Molecular recognition of a protein adenylyltransferase by a nanobody

The site on this protein adenylyltransferase poses a problem of mixed chemistry. Its helices, strands and loops place nonpolar side chains close to acidic and basic ones. A binder, here a nanobody, must cover the nonpolar surface while compensating any polar group that it cuts off from water. All structures and outcomes below are computer predictions, with no measurement behind them.

Target sequence: MTGKTTSVPTGKQTKDTAYFTKILRQHLPALSKQYGISYLGIFGSYVRGEQKEDSDLDVLVEFSETPALSKTPDLFEFIGLKQDLSDMLGIKVDLVMKNALKPGIGERIREEVVQV

Starting nanobody: EVQLVESGGGLVQPGGSLRLSCAASGFTFNNYIIAWFRQAPGKEREGVSGINTGSGTLYYADSVKGRFTISSDNAKNTVYLQMNSLRPEDTAVYYCARLDIDDEYSPFSIRGSYWGKGTLVTVSS

A model of the two together, with the target as the first chain:
């Protein structure tokens, strides 16, 4: 471990990757039951310690038993999950399907993602 | 300025029909999803139907499949929701939304949304 976890605290309660991960783990059983989630992770600026006050939280998702080969999720379940996560975490969530990642950037995301 | 104006709501008896319109201005129909959501008193807002204005792909919630039909007239920048076989549980304020499809990471992601003020549909005898 590098010991370099000293990214700038954001406000009175530090909203960093650990903060968001803890909340997501607490709700994962309910989210999995409601939305059929088989994978949930955080990536992007928060994981790299590069987040700013207006940064979105990048969340990677995969749905169980729905066609994992589908690059198009059920629209309303996707929107519902995005909104539920944003409300739950108090931050705008950019929700991304794991099985639809573009080549190149997708490999980098898979290397940095922190699974919930 | 993106504007979405819903119309066509009203009071109708169970089994009746209504046609909702969503007139859009401030943008041209490109690769957007125009969708209907509804919210009944004391309930969370839920998706009803949507259409990708570029590809023509249609979306329906299970609760409305076979009863509701979405369509668009791209020349008029208008999306329609034909609601047939209405039930009391369809009572809600219906909202039209534009969902912005774009993505840095994947071909499908919703970056933002724009919402109309809604139109009230009441299904009651």
């Amino acid at each position: 471990m590098t010991g370099k976890t000293t990214s700038v605290p954001t406000g009175k309660q530090t909203k960093d990757t650990a903060y968001f991960t803890k909340i997501l783990r607490q709700h994962l059983p309910a989210l999995s039951k409601q939305y059929g989630i088989s994978y949930l992770g955080i990536f992007g600026s928060y994981v790299r310690g590069e987040q700013k006050e207006d940064s979105d939280l990048d969340v990677l998702v995969e749905f169980s038993e729905t066609p994992a080969l589908s690059k198009t999720p059920d629209l309303f379940e996707f929107i519902g999950l995005k909104q539920d996560l944003s409300d739950m975490l108090g931050i705008k969530v950019d929700l991304v399907m794991k099985n639809a990642l573009k080549p190149g950037i997708g490999e980098r995301i898979r290397e940095e993602v922190v699974q919930v | 300025e993106v504007q979405l104006v819903e119309s066509g709501g009203g009071l109708v008896q169970p089994g009746g029909s209504l046609r909702l319109s969503c007139a859009a201005s401030g943008f041209t129909f490109n690769n957007y999803i125009i969708a209907w959501f509804r919210q009944a008193p004391g309930k969370e807002r839920e998706g009803v139907s949507g259409i990708n204005t570029g590809s023509g792909t249609l979306y329906y919630a299970d609760s409305v499949k076979g009863r509701f039909t979405i369509s668009s007239d791209n020349a008029k920048n208008t999306v329609y929701l034909q609601m047939n076989s209405l039930r009391p549980e369809d009572t809600a304020v219906y909202y039209c939304a534009r969902l912005d499809i774009d993505d840095e990471y994947s071909p499908f992601s919703i970056r933002g949304s724009y919402w109309g003020k809604g139109t009230l549909v009441t299904v009651s005898s």

Numbering runs sequentially along each chain and follows no antibody scheme. Each round mutates the baseline, the best design so far. Mutated positions are always the binder's and lie in its third complementarity-determining loop, CDR3, unless otherwise placed.

Round 1. Gly50Asp + Ser109Arg changes a CDR2 glycine that grazes the target's Phe76 and a serine that hydrogen-bonds to the target's Asp94. Carrying both, the binder is predicted to bind worse than the baseline. No reliable pose emerges, so the new contacts are unknown. A carboxylate beside a phenyl ring may be costly, or arginine may be too large, but the two effects cannot be separated.

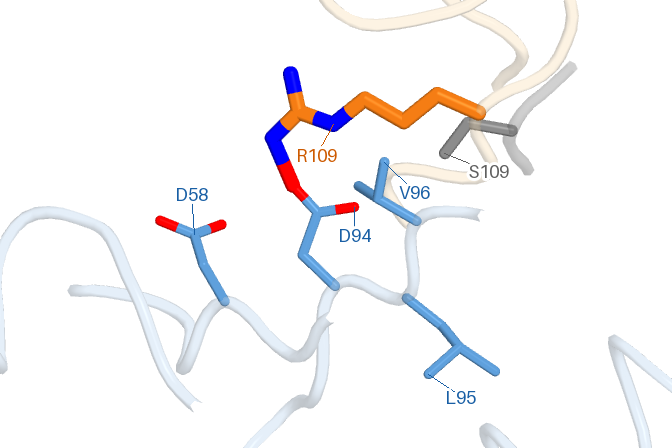
Ser109Arg near the target's Asp58, Asp94, Leu95 and Val96, with the old side chain gray, the new one orange and target residues blue. Each close-up shows one of several predicted models, with close polar atoms joined by dashes; the description keeps to bonds found in a majority of the models.

Round 2. Leu99Trp + Ser106Gln replaces residues that rest against the target's Ile79 and Ala100, respectively. Once these are in the sequence, predicted affinity is lower, and they are dropped. The complex is again too uncertain to read. Both side chains grow, so crowding at either position is plausible.

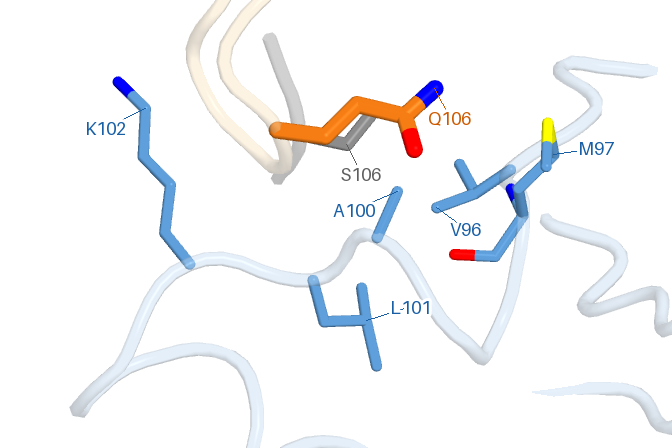
Ser106Gln near the target's Val96, Met97, Ala100, Leu101 and Lys102.

Round 3. Ile110Leu moves the branch point of a side chain lying against the target's Ile79. Modelled binding after this mutation is worse than that of the baseline, so the starting sequence stands. Without a dependable pose, the cause remains open. The isomers are similarly hydrophobic, which suggests a matter of shape or backbone preference in these particular surroundings.

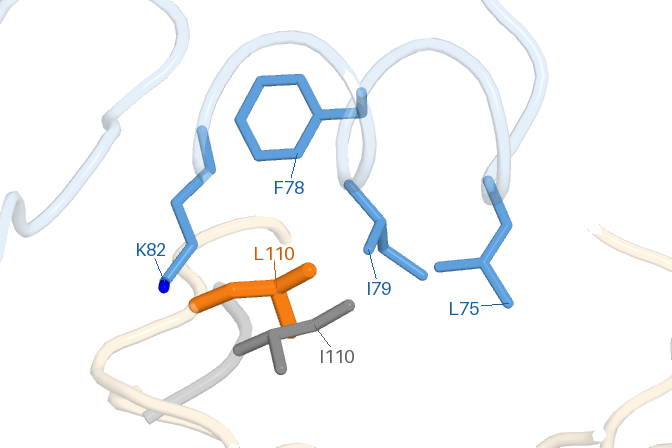
Ile110Leu beside the target's Leu75, Phe78, Ile79 and Lys82.

Round 4. Leu99Phe puts an aromatic ring in place of the leucine touching the target's Ile79. Once this variant is adopted, the binder is expected to bind more tightly, and it becomes the baseline. Phe99 keeps the same partner, while the binder's Pro107 loses contact with the target's Ala100. The ring probably covers the helical isoleucine more fully, although the contacts alone do not explain the gain.

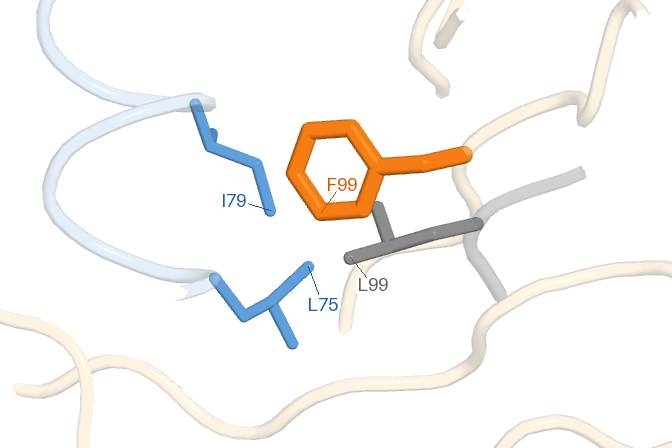
Leu99Phe with the target's Leu75 and Ile79.

Round 5. Asp103Gln + Tyr105Arg alters two residues whose backbones hydrogen-bond to the target's Lys102. The tyrosine also lies against the target's Phe43, Asp58, Val96, Ile105 and Ile109, and hydrogen-bonds to Asp58. Should the binder carry this pair, its predicted affinity holds about steady, so the baseline is kept. Both backbone bonds survive. Arg105 forms salt bridges with the target's Asp58 and Asp94 and still touches both isoleucines, but leaves Phe43 and Val96. The new ion pairs and a few gains elsewhere in CDR3 may just repay the lost aromatic packing.

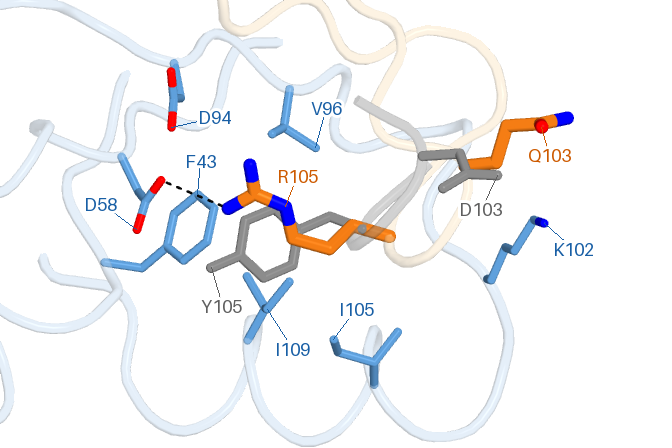
Asp103Gln + Tyr105Arg among the target's Phe43, Asp58, Asp94, Val96, Lys102, Ile105 and Ile109.

Round 6. Ser106Gly + Phe108Trp removes a side chain touching the target's Ala100 and enlarges a ring that now sits on the target's Lys71, Thr72 and Pro73. According to the structural model, the pair increases binding, and both mutations are carried forward. Gly106 makes only glancing contact. Trp108 spans the target's Thr72, Pro73, Leu75, Phe78, Met97 and Ala100. The binder's Trp108 and Ile110 gain backbone hydrogen bonds to the target's Met97 and Leu95, respectively, as though pairing with that strand. The indole may anchor the loop while glycine lets it turn, but neither can take sole credit.

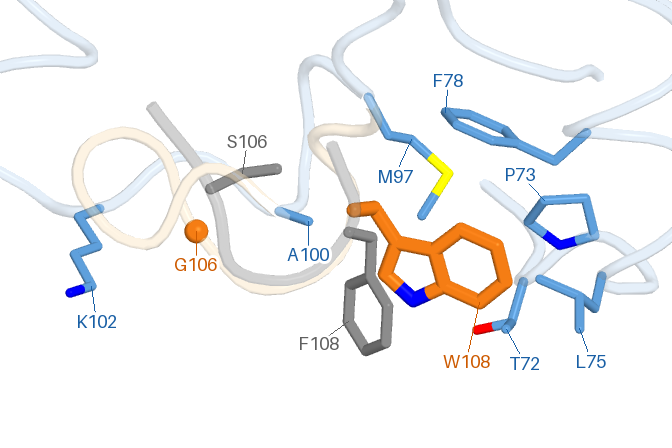
Ser106Gly + Phe108Trp with the target's Thr72, Pro73, Leu75, Phe78, Met97, Ala100 and Lys102.

Round 7. Ser113Gln lengthens a polar residue that only brushes the target's Lys82 and Gln83. Carrying it, the binder is predicted to bind much like the baseline, and serine stays. Glutamine is equally loosely engaged, presumably because water satisfies either side chain at this edge of the interface.

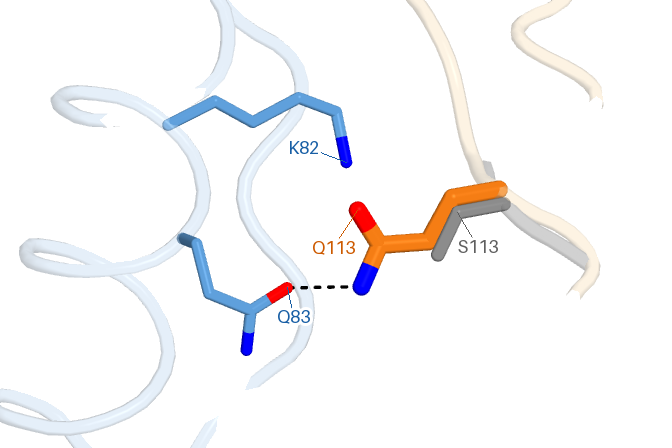
Ser113Gln near the target's Lys82 and Gln83.

Round 8. Gly106Arg introduces a long cationic side chain where glycine skims the target's Ala100 and Lys102. Once it is in the sequence, computed affinity is far lower, and the mutation is rejected. Arg106 scarcely reaches Ala100, and the binder's Trp108 loses its contact with that residue. Arginine may disturb a turn that suits glycine, and its charge may be unwelcome near the lysine.

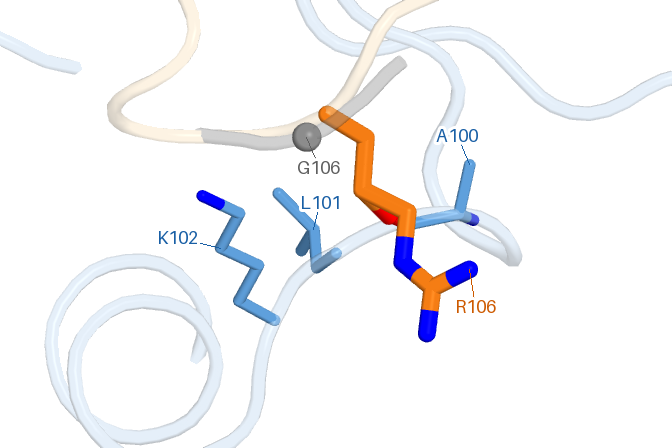
Gly106Arg beside the target's Ala100, Leu101 and Lys102.

Round 9. Tyr59Met + Ile110Tyr changes a CDR2 ring lying on the target's Leu75 and Phe76, together with the isoleucine that now touches the target's Phe78 and Lys82 and bonds to the Leu95 backbone. Predicted binding after these mutations is far worse than that of the baseline, which is retained. No trustworthy pose is found. Tyrosine may not fit between helix and strand, or methionine may be a poor substitute for the flat CDR2 ring.

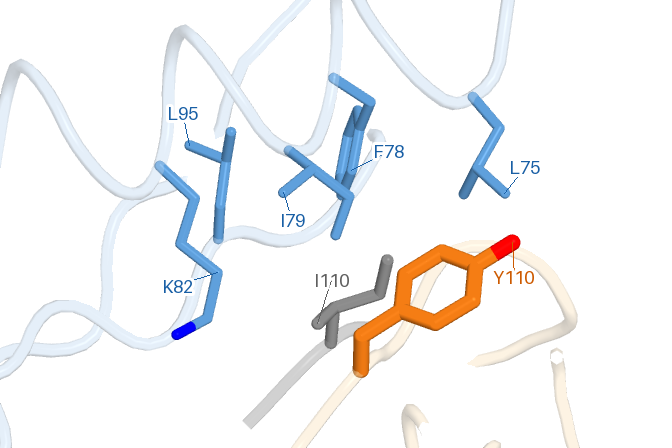
Ile110Tyr among the target's Leu75, Phe78, Ile79, Lys82 and Leu95.

Round 10. Ser109His + Ile110Ser replaces the serine now resting on the target's Val96 and makes the isoleucine against the target's Phe78 and Lys82 small and polar. With this variant, the binder is expected to bind more loosely, so it is set aside. Both positions keep their partners. Elsewhere, the binder's Arg45 gains a salt bridge with the target's Asp87, but its framework Phe37 leaves the target's Phe76, and Trp108 leaves Ala100. Serine probably buries too little nonpolar surface at 110, though the histidine may share the blame.

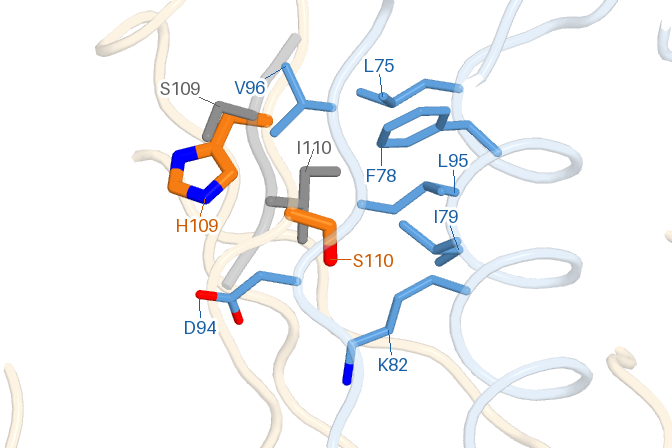
Ser109His + Ile110Ser with the target's Leu75, Phe78, Ile79, Lys82, Asp94, Leu95 and Val96.

Round 11. Ile33Val + Ile110Leu trims a CDR1 residue touching the target's Leu75 and reshapes the side chain against the target's Phe78 and Lys82. Should the binder carry both, its predicted affinity rises, and this becomes the baseline. Both positions retain their contacts, and the binder's Gly112 gains a backbone hydrogen bond to Lys82. Ile110Leu alone was unfavorable in round 3, so context evidently matters. Leucine may suit the loop as remodelled since then, or the gain may depend on Val33.

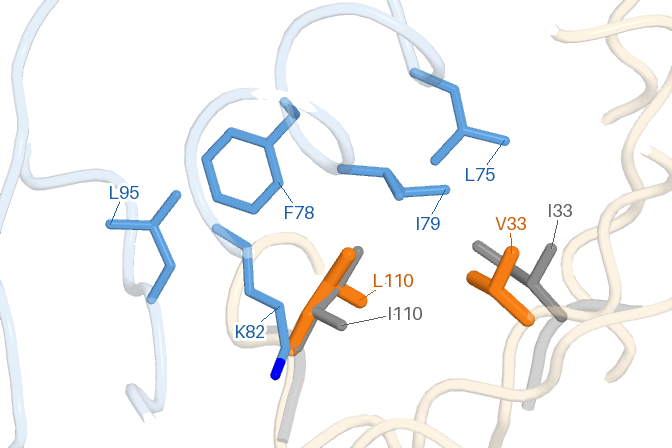
Ile33Val + Ile110Leu with the target's Leu75, Phe78, Ile79, Lys82 and Leu95.

Round 12. Phe99Ile + Gly106Ser removes a ring now touching the target's Ile79 and Lys82 and restores serine where glycine grazes the target's Ala100 and Lys102. According to the structural model, the pair greatly decreases binding, and neither is kept. Ser106 hydrogen-bonds to the Ala100 backbone, but Ile99 reaches only Ile79. The binder's Gly112 loses its bond to Lys82, Ser109 leaves the target's Val96, and the binder's Asp102 approaches the like-charged Asp94 of the target. One new hydrogen bond apparently cannot offset a poorer seating of the loop, whichever mutation causes it.

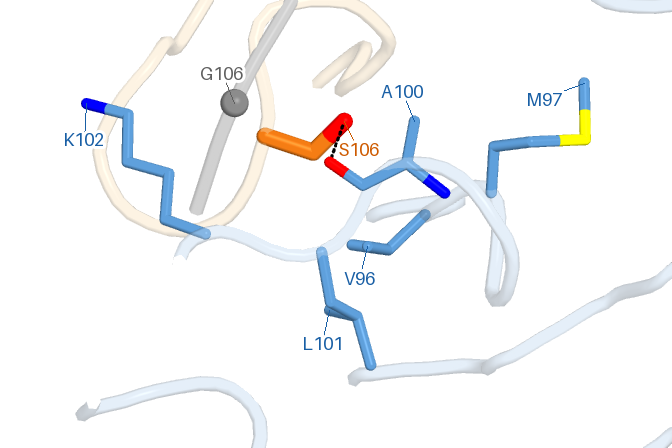
Gly106Ser near the target's Val96, Met97, Ala100, Leu101 and Lys102.

Round 13. Tyr105Ser strips the ring from a residue that contacts the target's Phe43, Val96, Ile105 and Ile109 and pairs with the Lys102 backbone. Carrying it, the binder is predicted to bind far worse than the baseline, so tyrosine remains. Ser105 loses all these interactions and merely grazes the target's Ala100, Leu101 and Lys102. Since arginine was tolerated in round 5, the likely requirement is a side chain long enough to reach the two isoleucines.

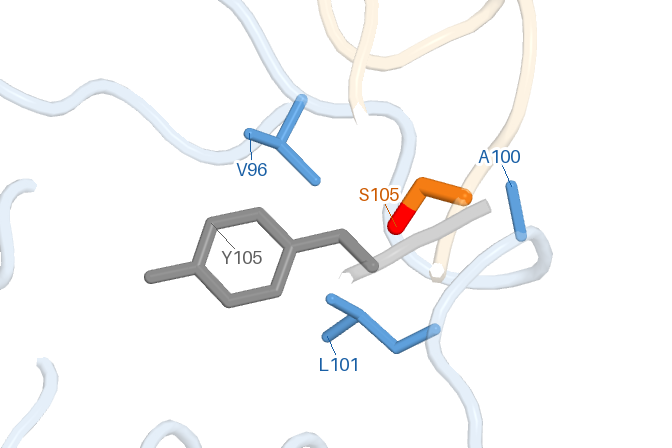
Tyr105Ser near the target's Val96, Ala100 and Leu101, with the old binder laid onto the new pose.

Round 14. Ser109Ala deletes the hydroxyl of a residue lying against the target's Val96. Once it is in the sequence, computed affinity is essentially unchanged, and the baseline stands. Alanine makes the same contact, suggesting that the hydroxyl contributes little in this arrangement.

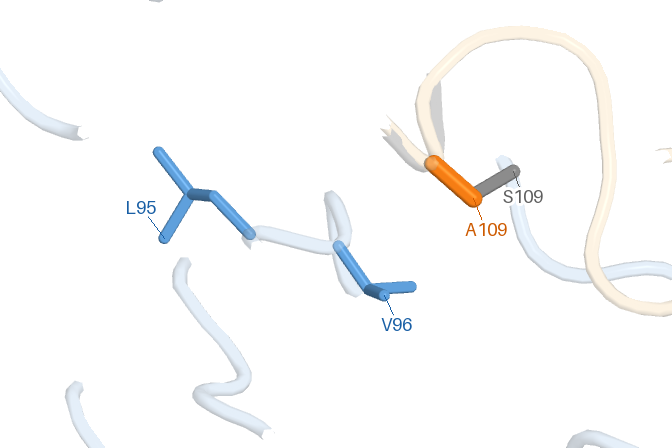
Ser109Ala beside the target's Leu95 and Val96.

Round 15. Gly54Leu adds a nonpolar side chain at a CDR2 position with no persistent target contact. Modelled binding after this mutation is better than that of the baseline, and it is adopted. Leu54 has no stable partner on the target either, although the binder's Tyr105 newly touches the target's Leu101. Any effect is presumably indirect, and the contacts do not account for it.

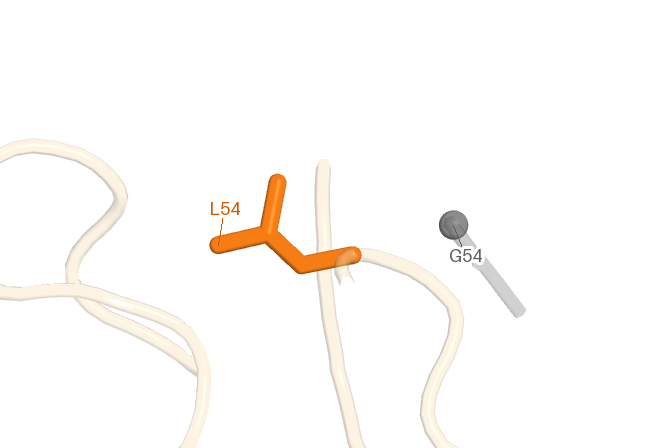
Gly54Leu, with no target residue close enough to be drawn.

The best design is that of round 15, carrying Ile33Val + Gly54Leu + Leu99Phe + Ser106Gly + Phe108Trp + Ile110Leu. Its interface is modelled with confidence, and it is predicted to bind far better than the starting nanobody.

Final nanobody: EVQLVESGGGLVQPGGSLRLSCAASGFTFNNYVIAWFRQAPGKEREGVSGINTLSGTLYYADSVKGRFTISSDNAKNTVYLQMNSLRPEDTAVYYCARFDIDDEYGPWSLRGSYWGKGTLVTVSS

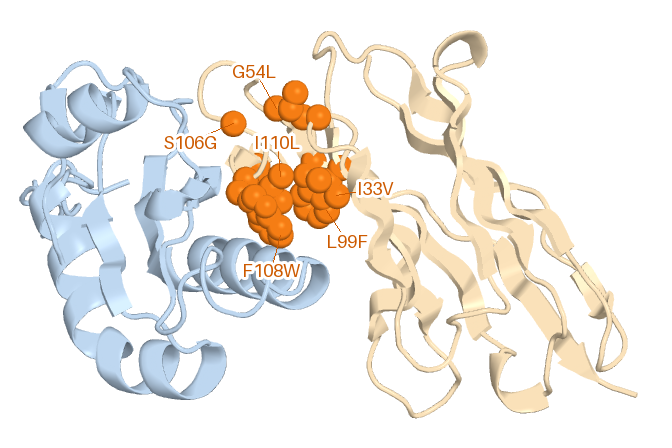
The final complex, with the target pale blue, the binder pale orange and side chains that differ from the start as orange spheres.

The predictions favor a binder whose CDR3 combines backbone hydrogen bonds to the target's Leu95, Met97 and Lys102 with well-fitted nonpolar side chains. On the binder, they favor a large residue at 105, tyrosine in the best design, along with tryptophan at 108, phenylalanine at 99 and an aliphatic residue at 110, whose best isomer may depend on its surroundings. Glycine suits 106, and serine or alanine suits 109. The binder's Val33, Phe37 and Tyr59 cover the helical patch formed by the target's Leu75, Phe76 and Ile79, while its Glu104 and Arg111 form salt bridges with the target's Arg108 and Asp94, respectively.

The clearest changes to avoid are serine at 105 and arginine at 106. Bulky residues at 109, and tyrosine or serine at 110, are also suspect, though they appear only in paired mutations. Added salt bridges or hydrogen bonds bring no predicted advantage in the variants that give up nonpolar packing.